Student: The starting design is a minibinder of 74 residues, and its target is a cupin from the Terrabacteria group.

Target: MTEPAPLSPPPILGADWSPAEPGVTRRLAARGQQLMAMQVRFERGARGARHDHPHEQLTLVLSGTFEFVLGDTRHTLHAGDSLSIPGGVPHEALAVSDGELLDMFTPVREDLVGP

Starting design: DVEEELYQSFYAVAVNPETGQRLPALIKVRKDKDGNVSEEDIVRAAYAKTKHYNPDIDLDKMELVMVKPNRLAN

Co-folded model of the target and the binder:
Amino acid sequence: MTEPAPLSPPPILGADWSPAEPGVTRRLAARGQQLMAMQVRFERGARGARHDHPHEQLTLVLSGTFEFVLGDTRHTLHAGDSLSIPGGVPHEALAVSDGELLDMFTPVREDLVGP
Amino acid sequence: DVEEELYQSFYAVAVNPETGQRLPALIKVRKDKDGNVSEEDIVRAAYAKTKHYNPDIDLDKMELVMVKPNRLAN
């Protein structure tokens, strides 16, 4: 490049928040052909239920404090921390405070956004 | 790989249509002698794993909305 890299593209505007689990809402933040990102908001004490999927996931804490269980290992994460979740690894989350995550997946989670 | 010869992997997603809760799960289902997997066994395995991860879940409120063979990309 002959000049500084541009700032990140603007976020997807207009995506609506929808319920995901008690005390948890989410919305599509970005979708490409191979990558996808969801914003996920948690009220304090809300849980993301344990599950697994073939998609590789990267979770970035945008705000608040979370306790994640990845496989059998517990991680406490604060804003700015991230966790790489290999495909097939069960995981769950507890919001220790009000907080927000950016969950990124490859490939696209068609069960969340359709084909 | 002996396990791959005996089992086929699936990606299954259970949904509570009243709340929108989605619970994906990777499952392995035993093949019969002809290398086939029955739909009944797929459904049973998907609900069993969902309940195992979430013992308090009410499976009567859940529906399977996606079941796909789990294949690595390419």

How does the binder sit?

Tutor: Every structure and binding verdict here comes from computation, not experiment. The binder's second strand runs along the target loop from A49 to H55, with binder P24, A25 and L26 making backbone hydrogen bonds to target D52. Binder K49 and Y53 reach the same aspartate from the second helix. Binder Y11 spans that loop and a second target patch around E110 and D111, which binder V13, R22, M66 and K68 also meet.

Student: What does L72->P do, in the binder's tail?

Tutor: It ranks worse. L72 has no steady target contact, yet the proline design cannot be placed reliably. Proline may restrict the tail's backbone, but the contacts offer no explanation.

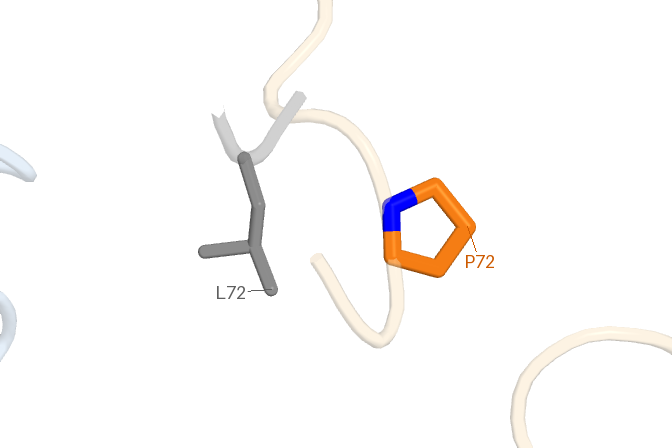
L72->P overlaid on the earlier pose, with the old side chain gray, the new one orange, and no target residue (blue in other close-ups) near enough to draw. In every panel, a dashed line is a polar contact in that particular model; the discussion ignores those that don't recur across predictions.

Student: And Y11->K/V13->F/R22->D/A25->V, across the first two strands?

Tutor: That combination is computed to be unfavorable, and its docking is uncertain. Binder Y11, V13 and R22 all contact target D111 beforehand, and A25 bonds to target D52. With all four changed, no single mutation can take the blame.

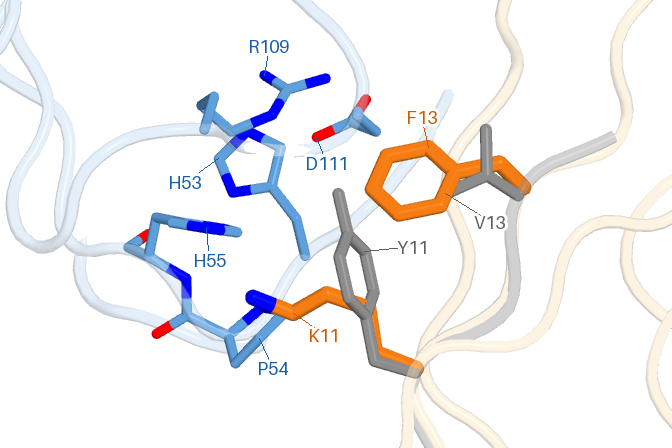
Y11->K/V13->F on the earlier pose, with target H53, P54, H55, R109 and D111.

Student: What about Y11->K alone?

Tutor: It also ranks worse, so the starting design stays. The tyrosine rests against target H53, P54, H55 and D111 and hydrogen-bonds to R109 and D111. Lysine yields no dependable pose, suggesting that a flexible, charged side chain is a poor substitute for that packing surface.

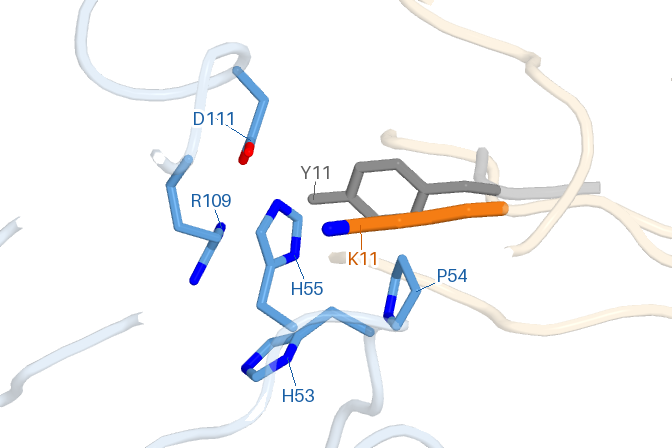
Y11->K on the earlier pose, with target H53, P54, H55, R109 and D111.

Student: How does L23->I fare, in the second strand?

Tutor: It ranks better and becomes the working design. Leucine only grazes target A49, whereas isoleucine settles against it. Branching nearer the backbone probably brings nonpolar surface within reach of that small methyl group.

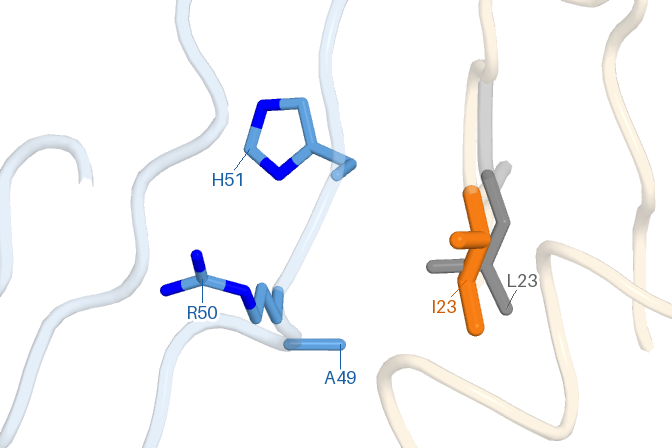
L23->I beside target A49, R50 and H51.

Student: And L26->I, further along?

Tutor: This design is expected to be a stronger binder, and the mutation is kept. The backbone bond to target D52 and the packing against H53 and P54 persist, while isoleucine adds packing against D52. Its shape seems to suit this loop more closely.

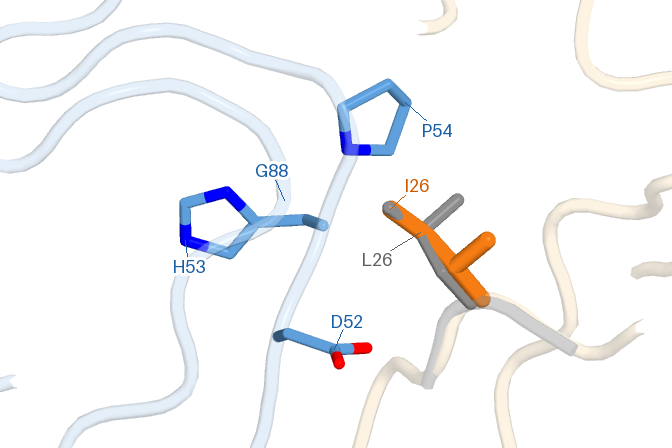
L26->I with target D52, H53, P54 and G88.

Student: What happens with A25->D, next door?

Tutor: It ranks far worse. The backbone bond to target D52 survives, but the new carboxylate sits near that aspartate's negative charge, and binder Y53 loses its packing against D52. Repulsion is the likely cause.

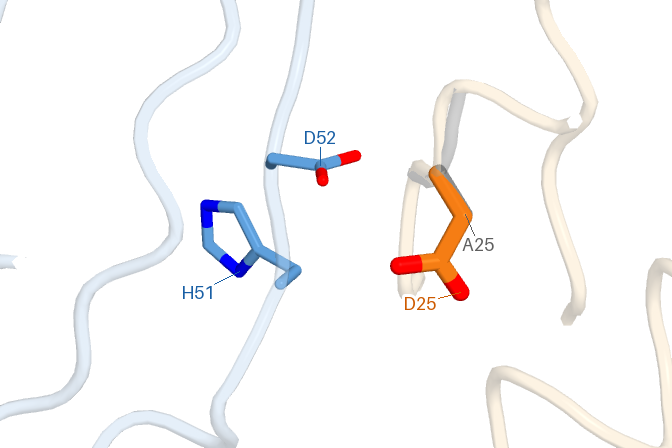
A25->D with target H51 and D52.

Student: What about N74->V, at the binder's C-terminus?

Tutor: The design is expected to be a much weaker binder. N74 only brushes target G87, yet with valine no reliable complex emerges. So faint a contact does not explain so large a loss.

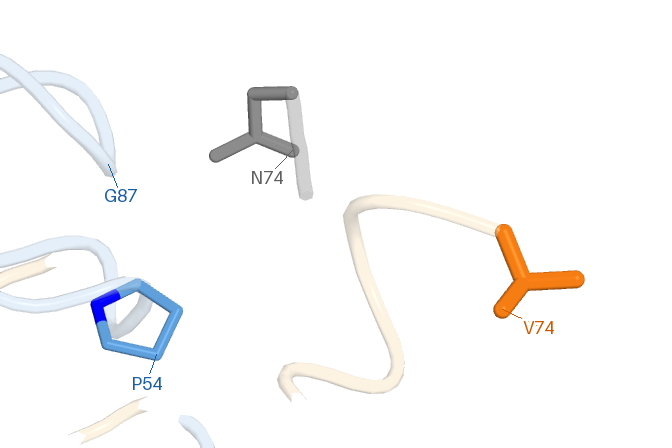
N74->V on the earlier pose, near target P54 and G87.

Student: And I26->V, back in the second strand?

Tutor: It is computed to be strongly unfavorable, so I26 stays. Isoleucine lies against target D52, H53 and P54, while valine leaves the placement uncertain. Valine keeps the branching but is a carbon shorter, so both reach and shape appear to matter.

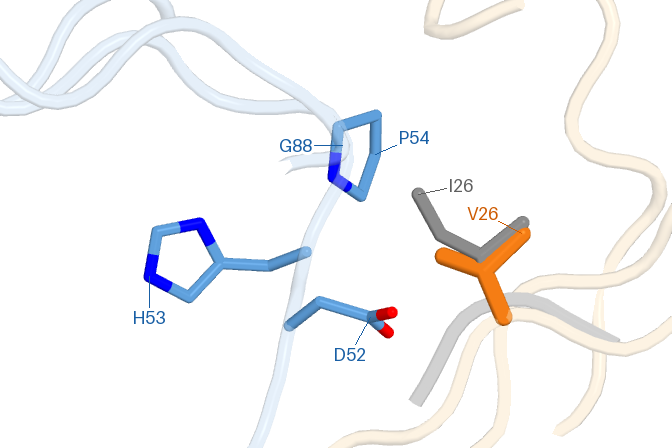
I26->V on the earlier pose, with target D52, H53, P54 and G88.

Student: How does A25->T do?

Tutor: It ranks better and joins the working design. Both residues make the same backbone bond to target D52, so contacts don't explain the gain. Threonine favors strands and may steady this one without bringing aspartate's charge.

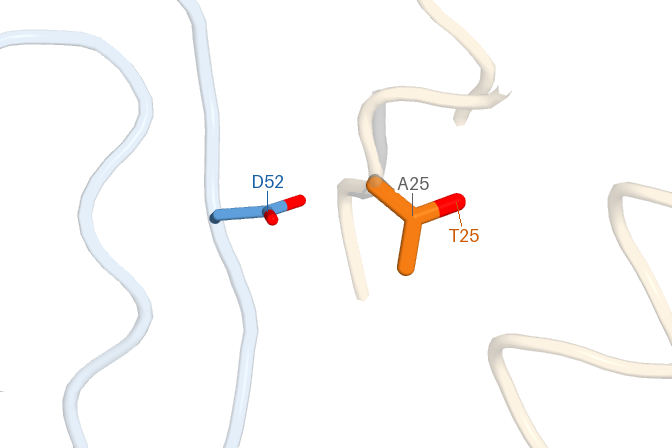
A25->T beside target D52.

Student: What about R22->I, in the same strand?

Tutor: That design ranks far worse. The arginine lies near the like charge of target R26, but it also hydrogen-bonds to the backbone of target D111 and leans on L112. Isoleucine gives no trustworthy pose, perhaps because its short, nonpolar side chain cannot supply that bond.

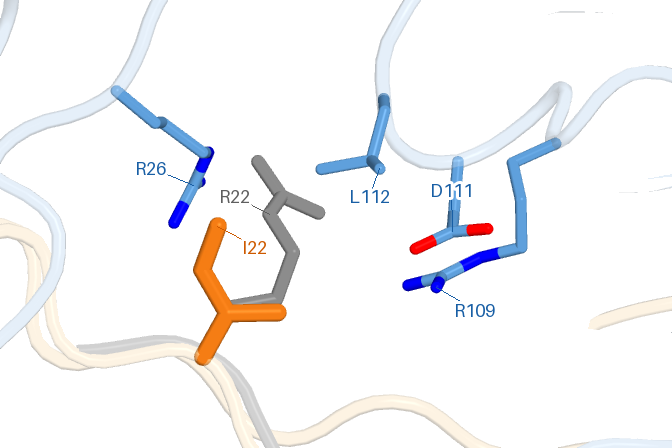
R22->I on the earlier pose, with target R26, R109, D111 and L112.

Student: And Y11->L, in the first strand?

Tutor: This mutation is computed to be favorable and is carried forward. Leucine still packs against target H53, P54 and D111, giving up the H55 contact and the hydrogen bonds to R109 and D111. Taken with the lysine result, this suggests that nonpolar packing matters more here than those bonds.

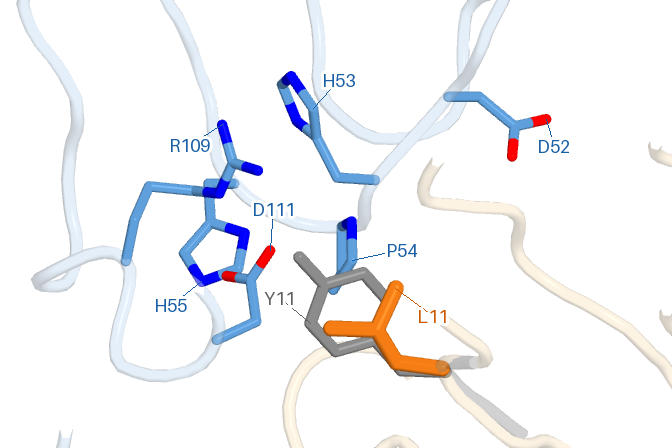
Y11->L with target H53, P54, H55, R109 and D111.

Student: What does Y53->M do, in the second helix?

Tutor: A much weaker binder is expected. The tyrosine nestles among target R50, H51, D52 and P90 and hydrogen-bonds to D52. Methionine has neither the flat ring nor the hydroxyl, which may be why the design finds no clear position.

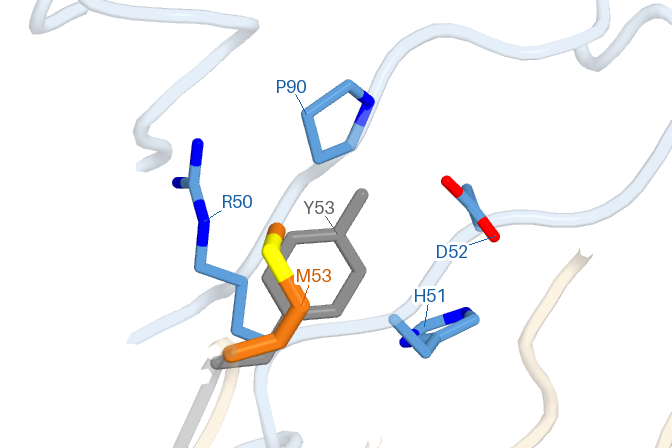
Y53->M on the earlier pose, with target R50, H51, D52 and P90.

Student: And V15->Q, in the first strand?

Tutor: It ranks about the same and is not adopted. Neither residue steadily contacts the target. Binder R22 is no longer close to target R26, but easing that pairing of like charges brings no evident benefit.

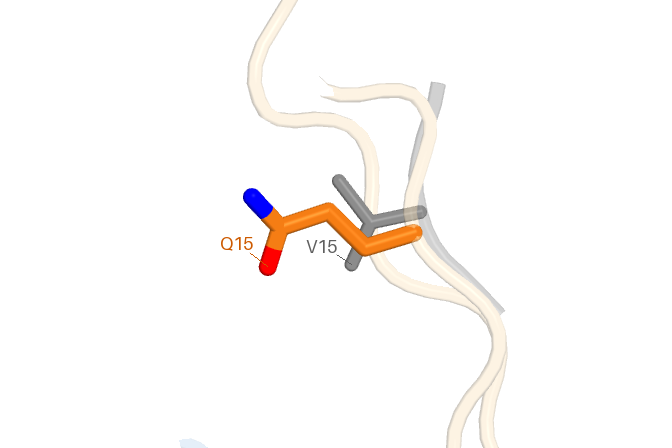
V15->Q, with no target residue close enough to draw.

Student: What about V13->N, nearby?

Tutor: It is computed to be highly unfavorable. Valine sits against target D111, and with asparagine the docking becomes unreliable. A polar amide may pack less well there, or support the strand less well than valine does.

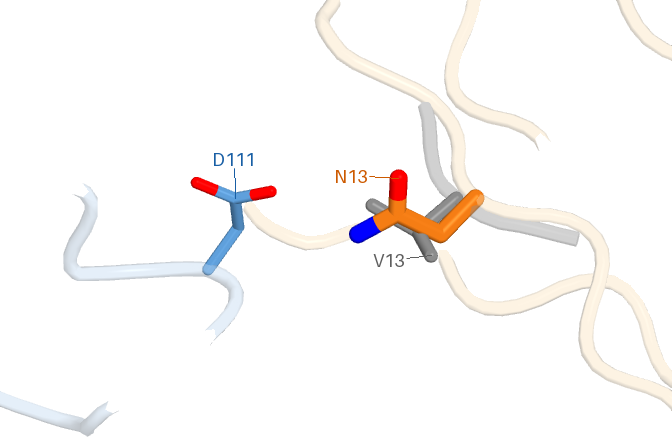
V13->N on the earlier pose, beside target D111.

Student: How does A14->L/P17->K/K33->E/R71->K fare?

Tutor: It ranks better, and all four mutations enter the working design. Position 14 is in the binder's first strand and the others are in loops. None holds a steady target contact before or after, so the interface doesn't explain the gain, and no one mutation can be credited.

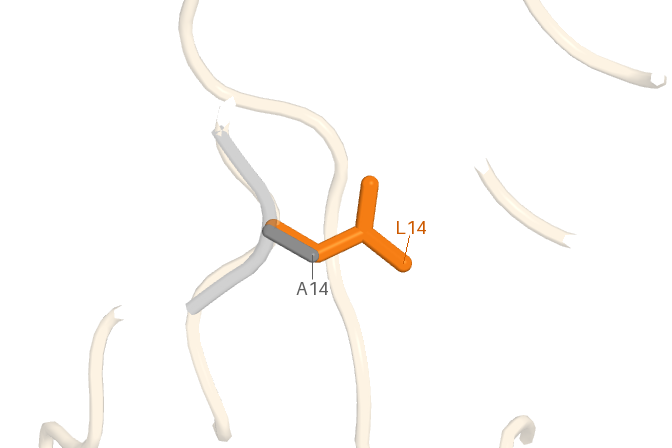
A14->L, with no target residue close enough to draw.

Student: And E4->D, in the first helix?

Tutor: The ranking is essentially unchanged, and E4 stays. The mutation shortens the side chain while keeping its charge, and neither version engages the target consistently.

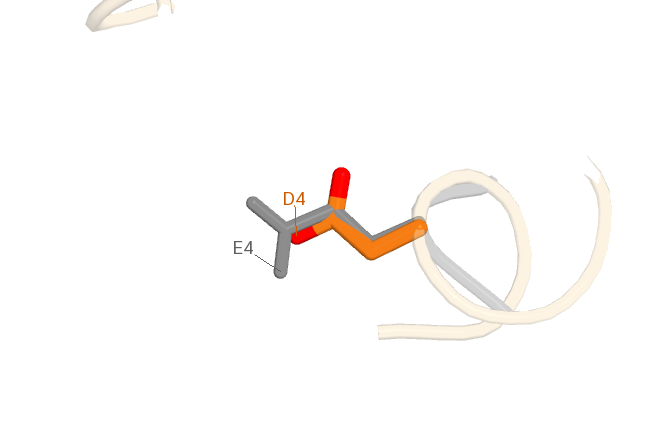
E4->D, with no target residue close enough to draw.

Student: What about L11->Y/Q21->E/Y53->N/K68->R?

Tutor: That design ranks far worse and is set aside, with no dependable pose. Beforehand, binder L11 packs against target H53, P54 and D111, binder Q21 hydrogen-bonds to target E21, and binder K68 forms a salt bridge with target E110. Losing binder Y53's ring or placing a glutamate beside target E21 could each hurt, but neither effect is isolated here.

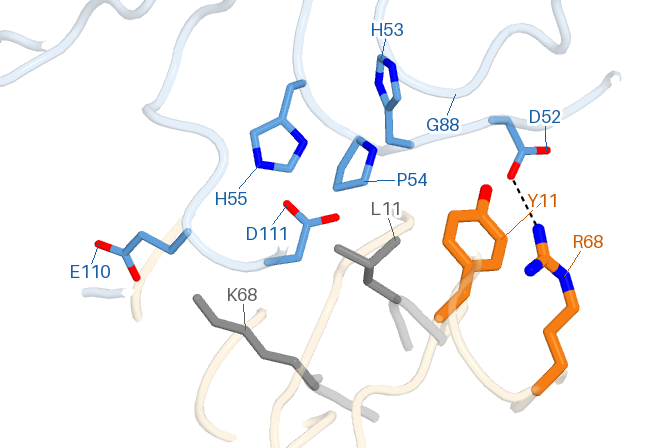
L11->Y/K68->R with target H53, P54, H55, E110 and D111.

Student: Which design is best overall?

Tutor: The one carrying Y11->L/A14->L/P17->K/L23->I/A25->T/L26->I/K33->E/R71->K. It ranks far better than the start, and its interface is predicted with confidence.

Final design: DVEEELYQSFLAVLVNKETGQRIPTIIKVRKDEDGNVSEEDIVRAAYAKTKHYNPDIDLDKMELVMVKPNKLAN

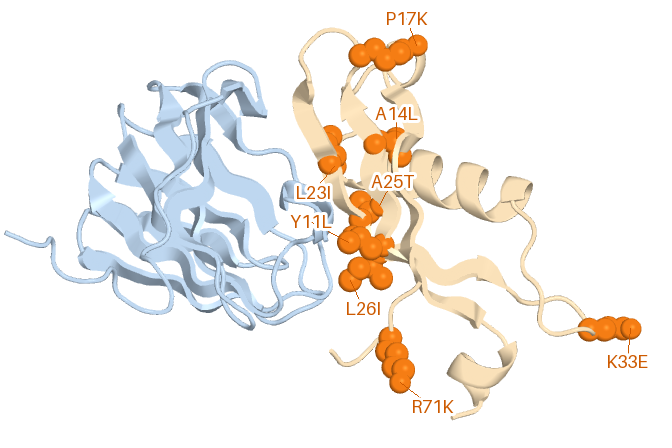
The whole final complex, with the target pale blue, the binder pale orange, and side chains that differ from the start as orange spheres.

Student: So what does this target want from a binder?

Tutor: The predictions favor surrounding target D52 with backbone hydrogen bonds from binder positions 24 to 26, a salt bridge from K49, and the ring and hydroxyl of Y53. Along that binder strand they prefer isoleucine at 23 and 26, with threonine at 25. Toward target D111, they favor leucine at binder position 11, valine at 13 and arginine at 22. Binder Q21 and K68 keep polar links to target E21 and E110, though neither is varied alone, and K49 is never varied.

The predictions disfavor an acidic side chain at binder position 25, lysine at 11, asparagine at 13, the shorter valine at 26, and nonpolar replacements such as isoleucine for R22 or methionine for Y53. They also advise care in the binder's tail, where proline at 72 and valine at 74 rank lower even though the original residues scarcely meet the target.